# Shaping a minibinder against a bacterial thioesterase

The surface that concerns us lies on a bacterial thioesterase, and it runs from a largely hydrophobic helical patch, past a cluster of positive charges, to a loop bearing a tryptophan. A 72-residue minibinder covered it, mainly with its second helix.

The target sequence: MKITPKKINAFMLFKLPLGYLSGMRVKELDNQKCVVTIKHRWMNQNPFNSMFWAAQGMAAEMSTGVLVMQAIENSKKKVSMLVTHQDGNFFKKATGKIVFTCNNGNEIKDAIEKSAETKEGQVVNLVAEGVNSDGVVVSNFTFQWSLKVKS

The starting binder: SREKLIRELQFTRMAIARVEQLIEITKALIKANEGGDGEILKILKDILDIFQQIHETLKDLEELIEEEIAAQ

The two are predicted to dock like this:
Amino acid sequence: MKITPKKINAFMLFKLPLGYLSGMRVKELDNQKCVVTIKHRWMNQNPFNSMFWAAQGMAAEMSTGVLVMQAIENSKKKVSMLVTHQDGNFFKKATGKIVFTCNNGNEIKDAIEKSAETKEGQVVNLVAEGVNSDGVVVSNFTFQWSLKVKS
Amino acid sequence: SREKLIRELQFTRMAIARVEQLIEITKALIKANEGGDGEILKILKDILDIFQQIHETLKDLEELIEEEIAAQ
């Protein structure tokens, strides 16, 4: 079954309402890249009139997690997936529409292939960069994903 | 199964109808608050946008379920 932005956003509405109601939306998805948007709004604000840090982290993680889910689906293998570490940096207040992009699809595919070959878990570090409408990087995140083929 | 998909389609259509009602209620609340507290109006407009996005997602889901039923 092909994963698409429309299917992911419908899934999010029912299975991850925190994400959906906070305003995060998958906008673009291909084999290498996932783009997630989130607008600063009442529902995701902090008390200082900008986007709550956890809303940024959640949107960033989604951009990496969608690529992981897609790579697993494409592999046609049963693969366990888990974030084991995260790191985030905040450079500017997040206001307006923030776009989180992860481009690490090939690294995920390679990790799954290696796990299948070695029968061991593999670790991949996935990067999501948050950019505002002026092209300014407001935050970045790295998520360490542990992947293991369950043959 | 076809029967499960038909039930999901019925639920989705009922949800669409409810969200359409919520959109109309929210629009009425916005109109009633024009010229009032600017912060309340901003919150109401954000709520309206959320309902409109839910409506769009539910319409997409309706179409996906219809396509799945037709493929059977």
């Amino acid at each position: 079954m092909k994963i698409t932005p429309k299917k992911i956003n419908a899934f999010m509405l029912f299975k991850l309402p925190l994400g959906y109601l906070s305003g995060m939306r998958v906008k673009e998805l291909d084999n290498q890249k996932c783009v997630v948007t989130i607008k600063h709004r009442w529902m995701n604000q902090n008390p200082f009139n900008s986007m709550f840090w956890a809303a940024q982290g959640m949107a960033a993680e989604m951009s990496t997690g969608v690529l992981v889910m897609q790579a697993i689906e494409n592999s046609k293998k049963k693969v366990s997936m888990l974030v084991t570490h995260q790191d985030g940096n905040f450079f500017k207040k997040a206001t307006g529409k923030i776009v989180f992009t992860c481009n690490n699809g090939n690294e995920i595919k390679d990790a799954i292939e290696k796990s299948a070959e070695t029968k061991e878990g593999q670790v991949v570090n996935l990067v999501a960069e948050g950019v505002n409408s002026d092209g300014v990087v407001v935050s970045n995140f790295t998520f360490q994903w542990s992947l293991k083929v369950k043959s | 199964s076809r029967e499960k998909l038909i039930r999901e389609l019925q639920f989705t259509r009922m949800a669409i109808a409810r969200v359409e009602q919520l959109i109309e209620i929210t629009k009425a609340l916005i109109k009633a608050n024009e010229g009032g507290d600017g912060e309340i109006l901003k919150i109401l407009k954000d709520i309206l946008d959320i309902f409109q996005q839910i409506h769009e997602t539910l319409k997409d889901l309706e179409e996906l379920i219809e396509e799945e039923i037709a493929a059977q």

All structures and binding effects here were predicted by computation, not measured in a laboratory. Swapped residues always belong to the binder, and the partners they touch to the target.

## 1. Asp46 to Met, Gln53 to Phe

Asp46 lay against target Trp42 and hydrogen-bonded to its backbone, while Gln53 bonded to Tyr20 and Arg25. This variant's predicted binding was far weaker than the starting design's. No reliable pose emerged, but losing both polar side chains plausibly cost hydrogen bonds.

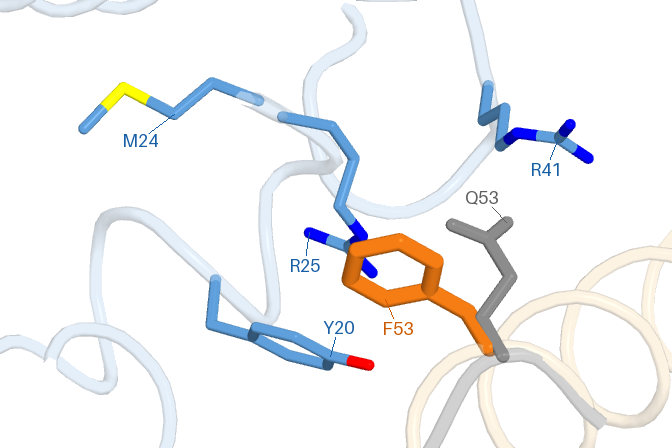
Gln53 to Phe, laid onto the earlier pose near target Tyr20, Arg25 and Arg41, with the old side chain gray, the new one orange and target residues blue. Only one of the repeated predictions is pictured each time, with dashes for its possible hydrogen bonds; the description keeps to bonds found in a majority of the models.

## 2. Phe11 to Trp, Leu61 to Arg, Leu64 to Glu

Phe11 grazed target Phe14, Leu61 rested on Ala10 and Phe14, and Leu64 on Lys7. Modelled engagement fell sharply, and the binder could not be placed with confidence. Charges may have suited these nonpolar contacts poorly.

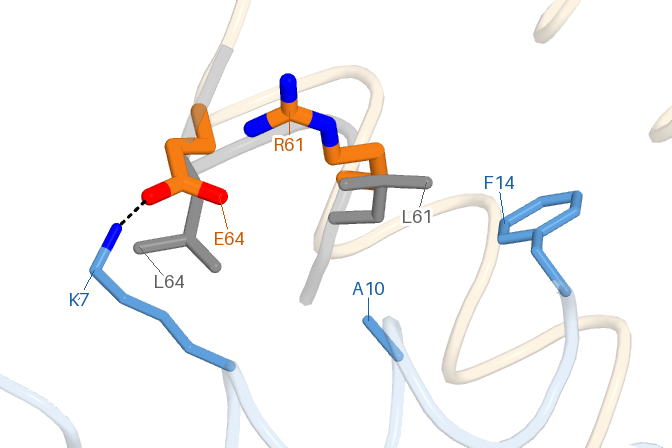
Leu64 to Glu and Leu61 to Arg, with target Lys7, Ala10 and Phe14.

## 3. Ile47 to His, Asp49 to Glu, Leu61 to Lys

Ile47 touched target Trp42, Asp49 formed a salt bridge with Arg41, and Leu61 covered Ala10 and Phe14. Computed binding was much weaker. Glu49 reached both Lys39 and Arg41, but His47 only brushed Trp42 and Lys61 kept just Phe14. Lost hydrophobic packing probably outweighed the extra bridge.

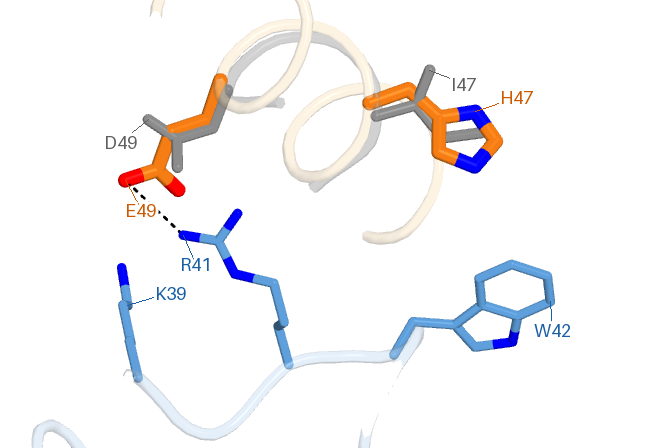
Asp49 to Glu and Ile47 to His, with target Lys39, Arg41 and Trp42.

## 4. Ala15 to Leu, Ile47 to Leu, Leu64 to Met

Ala15, on the first helix, had no steady partner, while Ile47 met target Trp42 and Leu64 met Lys7. These swaps improved predicted affinity, and the variant replaced the start as the working design.

Leu15 now reached Phe14, Met64 spanned Lys6 and Lys7, and binder Asp46 settled against Arg41. Leu47 only skimmed Trp42, however, and binder Leu61 lost Ala10. Broader coverage of the helical patch may explain the gain, though no single swap could be credited.

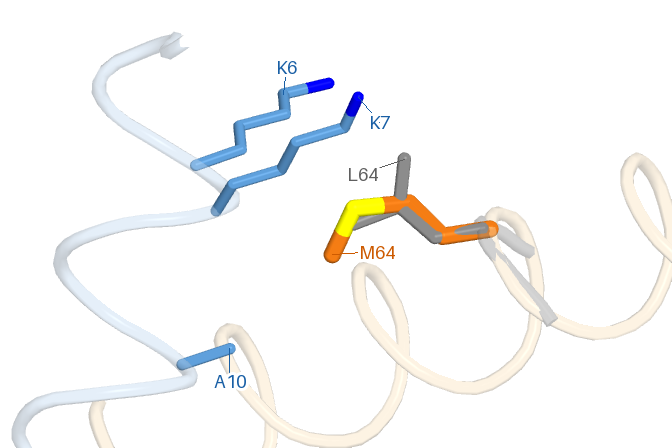
Leu64 to Met, with target Lys6, Lys7 and Ala10.

## 5. Asp49 to Glu, Gln53 to Glu, Met64 to Asp

Asp49 paired with target Arg41, Gln53 bonded to Tyr20 and Arg25, and Met64 lay along Lys6 and Lys7. Affinity was expected to stay about level, so the working design stood. Glu49 bridged to Lys39 and Arg41, and Glu53 to Arg25 and Arg41, while Asp64 hardly met Lys7. Better charge pairing perhaps offset lost packing.

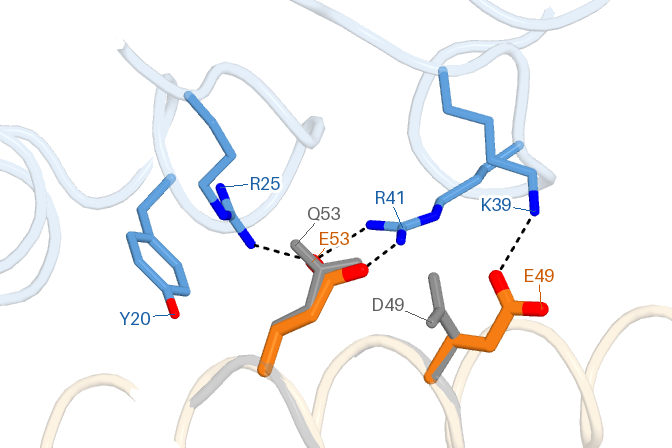
Gln53 to Glu and Asp49 to Glu, with target Tyr20, Arg25, Lys39 and Arg41.

## 6. Ile43 to Leu, Asp46 to Leu

Both residues leaned on target Trp42, and Asp46 also bonded to its backbone and touched Arg41. Predicted binding was weaker than the working design's. Both leucines still met Trp42, but a leucine side chain cannot hydrogen-bond, which likely mattered at position 46.

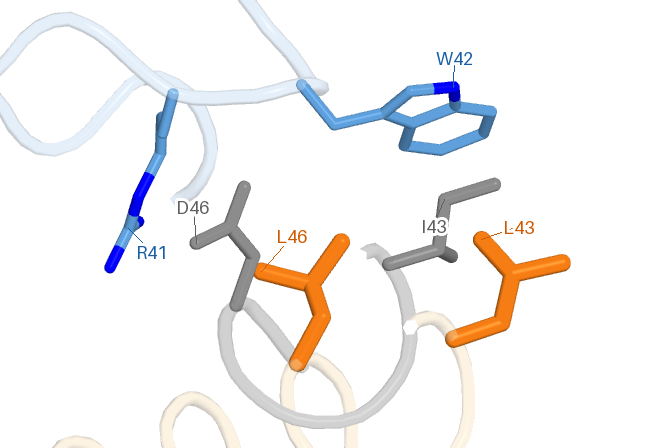
Asp46 to Leu and Ile43 to Leu, with target Arg41 and Trp42.

## 7. Met64 to Asp

Here Met64, lying along target Lys6 and Lys7, changed alone. The modelled effect was reduced engagement. Asp64 found no lasting partner, binder Asp60 lost its bridge to Lys6, and binder Asp46 its packing against Arg41. An acid beside lysines sounds attractive, but this position apparently used their hydrocarbon stems.

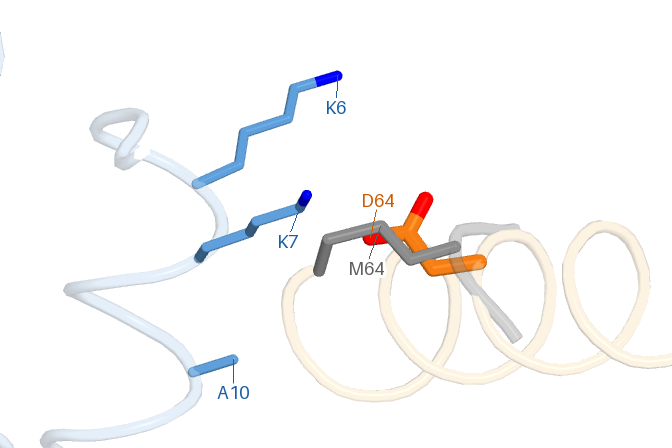
Met64 to Asp, with target Lys6, Lys7 and Ala10.

## 8. Asp49 to Ile, Ile54 to Leu

Asp49 bridged to target Arg41, and Ile54 sat against Leu13 and Tyr20. The computation gave far weaker binding. Ile49 touched Arg41 without pairing with its charge. Leu54 kept the old contacts, but binder Leu58 lost Phe14. Either the missing bridge or shifted packing could have been responsible.

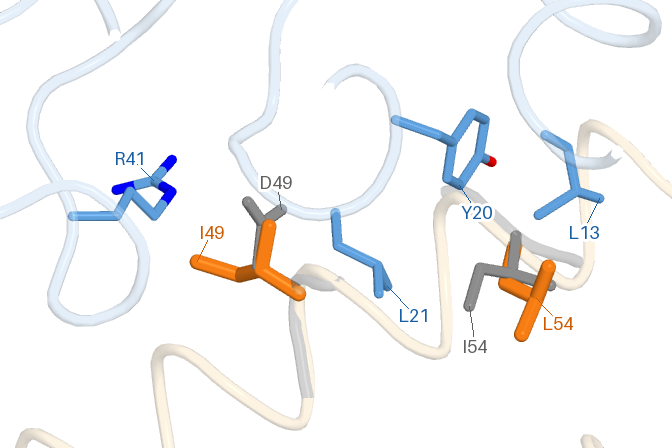
Ile54 to Leu and Asp49 to Ile, with target Leu13, Tyr20 and Arg41.

## 9. Gln53 to Glu

Gln53 made a hydrogen bond to target Arg25 and a backbone hydrogen bond with Tyr20. This swap raised predicted affinity and joined the working design.

Glu53 kept the Tyr20 bond, lay against Arg25, and formed salt bridges with Arg25, Lys39 and Arg41. Binder Asp49 also gained a bridge to Lys39. Glutamate has nearly glutamine's shape, so charge was the likely cause, which supported the idea of opposing effects in round 5.

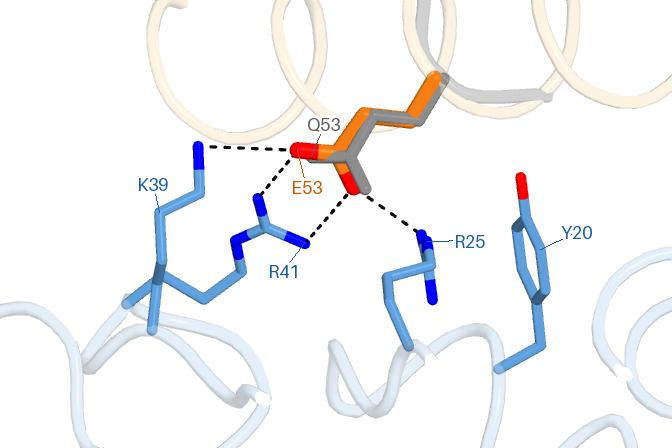
Gln53 to Glu, with target Tyr20, Arg25, Lys39 and Arg41.

## 10. Asp49 to Trp, Glu53 to Asp, Ile54 to Trp

Asp49 and Glu53 engaged the target's basic cluster, and Ile54 touched Leu13 and Tyr20. Affinity was expected to drop steeply. Trp49 lay on Gly23 and Arg41, the shorter Asp53 bridged only to Arg25, and Trp54 retained the old partners. Although binder Asp46 gained a bridge to Arg41, sparser charge pairing and added bulk probably hurt.

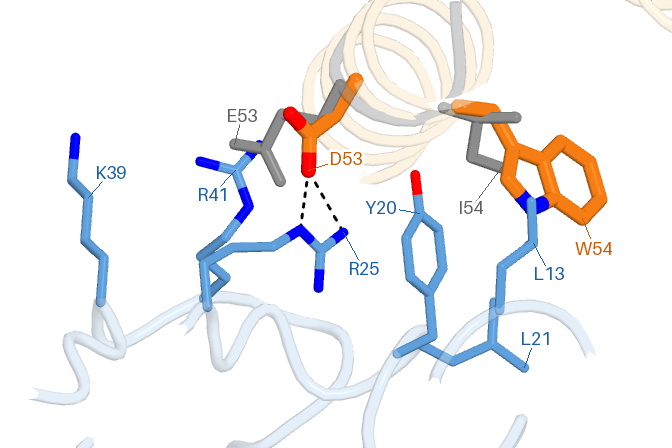
Glu53 to Asp and Ile54 to Trp, with target Leu13, Tyr20, Arg25, Lys39 and Arg41.

## 11. Asp49 to Leu, Ile50 to Arg, Asp60 to Glu

Asp49 paired with target Lys39 and Arg41, Ile50 rested on Arg41 and Met43, and Asp60 paired with Lys6. Predicted binding fell far below the working design's, with no dependable pose. Removing an acid and adding a base beside the positive cluster plausibly caused repulsion.

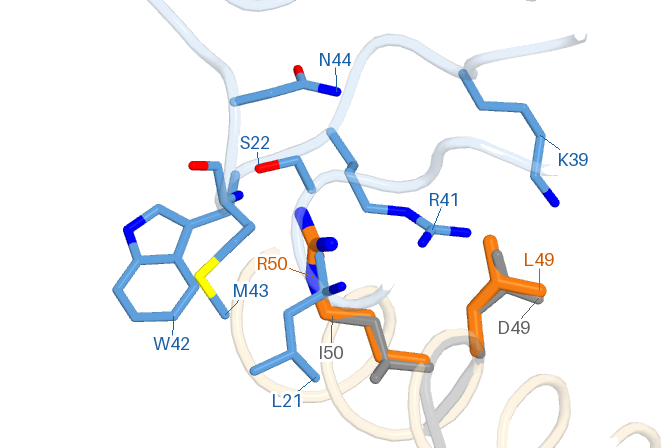
Ile50 to Arg and Asp49 to Leu, laid onto the earlier pose near target Lys39, Arg41 and Met43.

## 12. Leu47 to Ile

Leu47 only grazed target Trp42, and this swap restored the original residue. Modelled engagement was comparable, so Leu47 stayed. Ile47 touched Trp42 more fully to no evident benefit, suggesting that round 4 owed its gain to one or both of the other swaps.

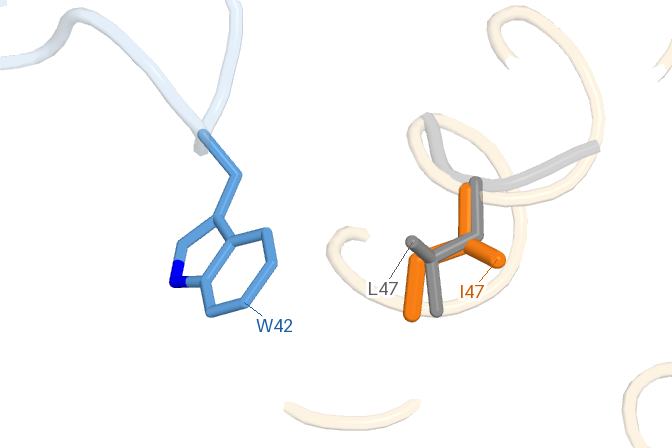
Leu47 to Ile, with target Trp42.

## 13. Asp46 to Val

Asp46 touched target Arg41 and Trp42, bonding to the latter's backbone. Computed binding weakened. Val46 scarcely reached Trp42, binder Ile43 lost that contact, and binder Asp49 lost both salt bridges. The aspartate's hydrogen bond seemed to hold its neighbors against the loop.

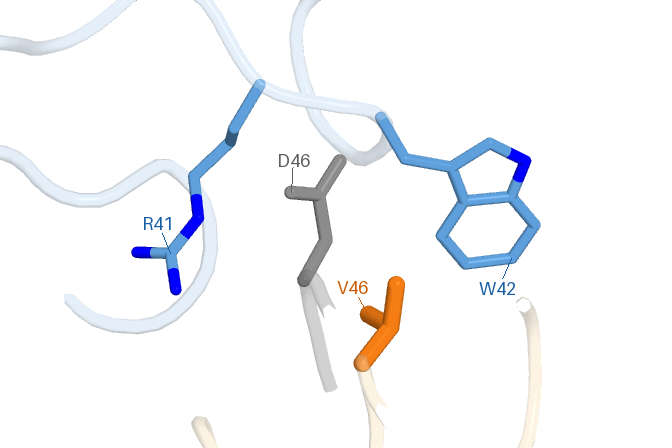
Asp46 to Val, with target Arg41 and Trp42.

## 14. Ile43 to Val, Ile50 to Val

Ile43 met target Trp42, and Ile50 met Arg41 and Met43. Trimming both left predicted affinity about the same, and the isoleucines stayed. Val43 kept Trp42, while Val50 kept Arg41 but lost Met43. Slightly smaller hydrophobic side chains apparently sufficed.

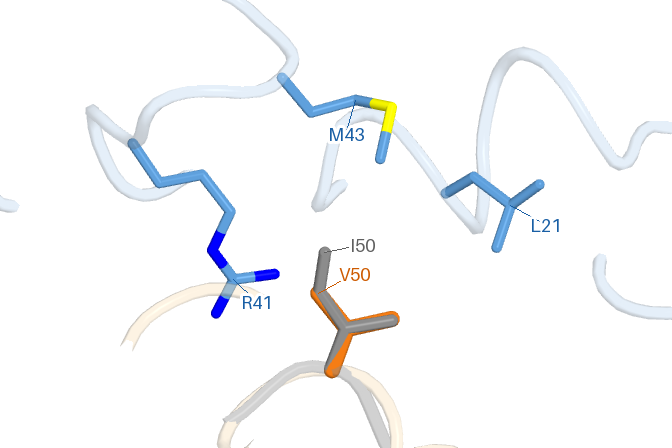
Ile50 to Val, with target Leu21, Arg41 and Met43.

## 15. Asp46 to Leu, Glu53 to Gln

Asp46 held the backbone of target Trp42, and Glu53 bridged to Arg25, Lys39 and Arg41. Expected affinity decreased greatly. Leu46 merely rested on Trp42, and Gln53 offered only hydrogen bonds. Binder Ile43, Asp49 and Ile50 also lost Trp42, Lys39 and Met43, respectively. Two polar anchors had probably weakened together.

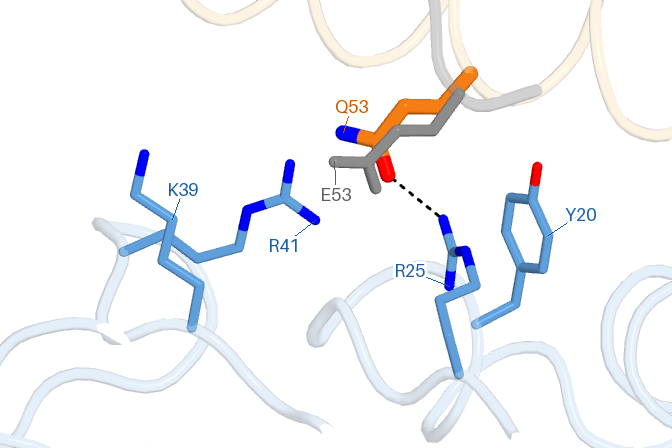
Glu53 to Gln, with target Tyr20, Arg25, Lys39 and Arg41.

## 16. Ile50 to Arg

Ile50, nestled against target Arg41 and Met43, now changed alone. Predicted binding was far weaker than the working design's. Arg50 put its positive charge beside Arg41, binder Asp46 lost its hold on Trp42, and binder Asp49 lost Lys39. Repulsion likely unsettled this region, and may have contributed in round 11.

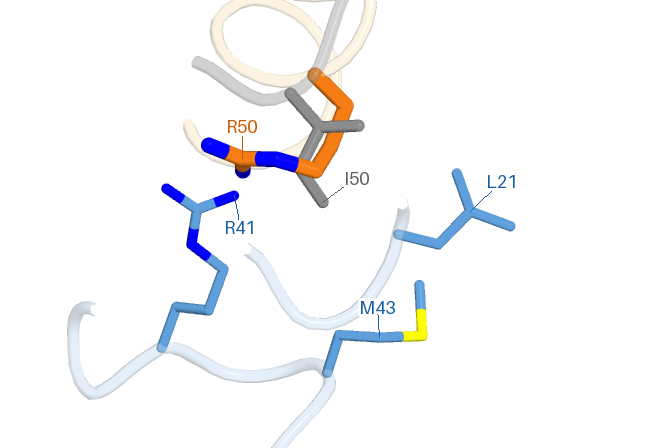
Ile50 to Arg, with target Leu21, Arg41 and Met43.

## 17. Asp49 to Pro, Leu58 to Val

Asp49 paired with target Lys39 and Arg41, while Leu58 covered Leu13 and Phe14. Modelled engagement was greatly reduced. Pro49 just brushed Arg41, Val58 hardly reached Leu13, and binder Glu53 lost Lys39. Proline may have strained the helix besides removing a charge, and valine was probably too short.

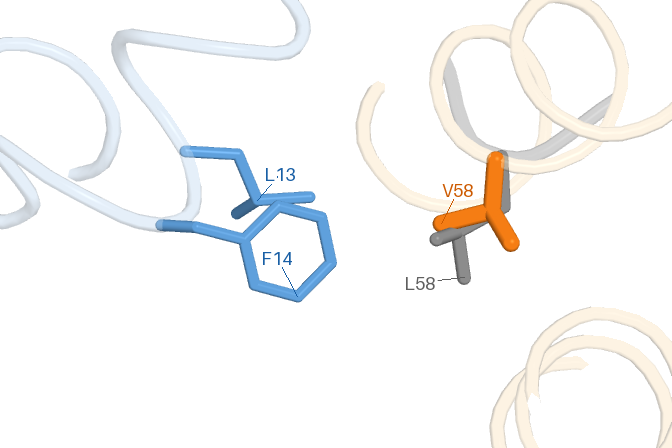
Leu58 to Val, with target Leu13 and Phe14.

## 18. Asp46 to Phe, Asp49 to Glu, Thr57 to Ile

Asp46 bonded to target Trp42, Asp49 bridged to Lys39 and Arg41, and Thr57 lay on Ala10 and Tyr20, hydrogen-bonding to the latter. Computed binding was much weaker, without a trustworthy pose. Since Glu49 preserved the charge, lost hydrogen bonding at positions 46 and 57 seemed the likelier cause.

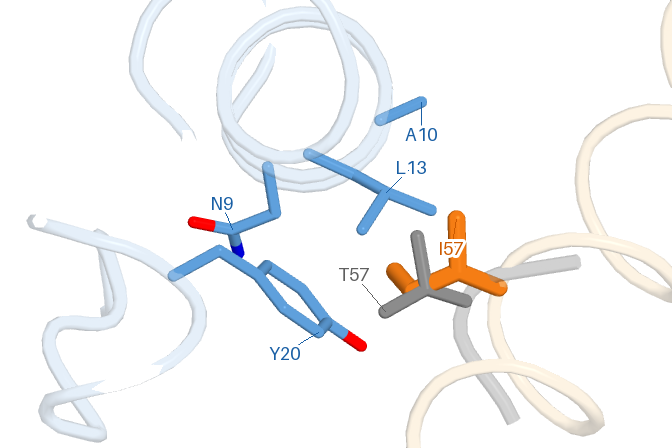
Thr57 to Ile, with target Ala10, Leu13 and Tyr20.

## 19. Val19 to Ala, Lys42 to Tyr

Val19 had no steady partner, and Lys42 only skimmed target Trp42 and Gln45. The pair improved predicted affinity and entered the working design.

Binder Tyr42 lay against target Trp42 and hydrogen-bonded to its backbone. Binder Asp46 added a bridge to Arg41 and a bond to the Met43 backbone, although binder Asp49 lost Arg41 and binder Glu53 lost Lys39. A firmer grip on the loop was a plausible reason. Ala19 remained away from the interface, but an indirect contribution could not be excluded.

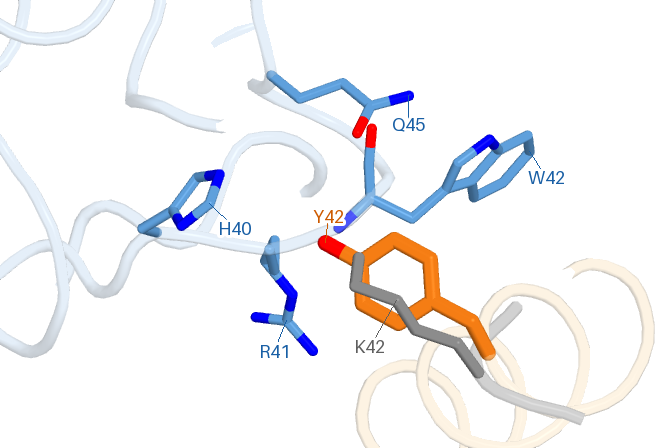
Lys42 to Tyr, with target His40, Arg41, Trp42 and Gln45.

## What this target wants

The round 19 design was the best overall, with a confidently modelled interface and far stronger predicted binding than the start. It carried Ala15 to Leu, Val19 to Ala, Lys42 to Tyr, Ile47 to Leu, Gln53 to Glu and Leu64 to Met.

Its sequence: SREKLIRELQFTRMLIARAEQLIEITKALIKANEGGDGEILYILKDLLDIFQEIHETLKDLEEMIEEEIAAQ

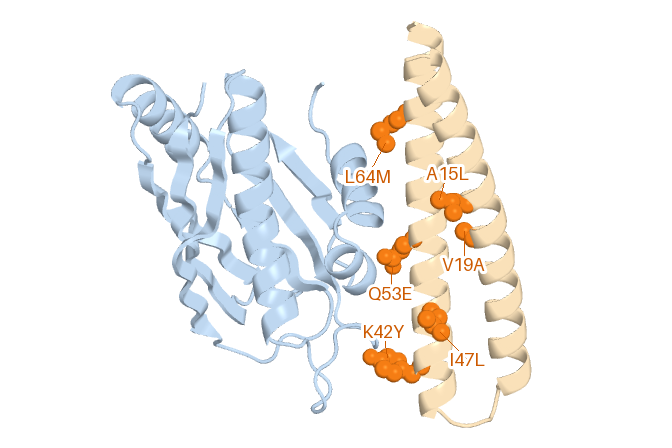
The final complex, with the target pale blue, the binder pale orange and side chains that differ from the start as orange spheres.

At the target's Trp42 loop, the predictions favored a hydrogen-bonding aspartate at binder position 46, surrounded by aliphatic side chains at 43, 47 and 50, where small changes were tolerated. Tyrosine at binder position 42 belonged to a favorable pair of swaps. Facing target Arg25, Lys39 and Arg41, they favored glutamate at 53 and probably an acid at 49, though that position never changed alone.

Over the helical patch, they favored nonpolar side chains at binder positions 15, 54, 58, 61 and 64, with Thr57 bonding to target Tyr20 and Asp60 pairing with target Lys6. Most of that evidence came from combined swaps.

The predictions argued against a hydrophobic residue at 46, arginine at 50 and aspartate at 64, and less directly against a positive charge at 61, a shorter side chain at 58 or proline within the binding helix.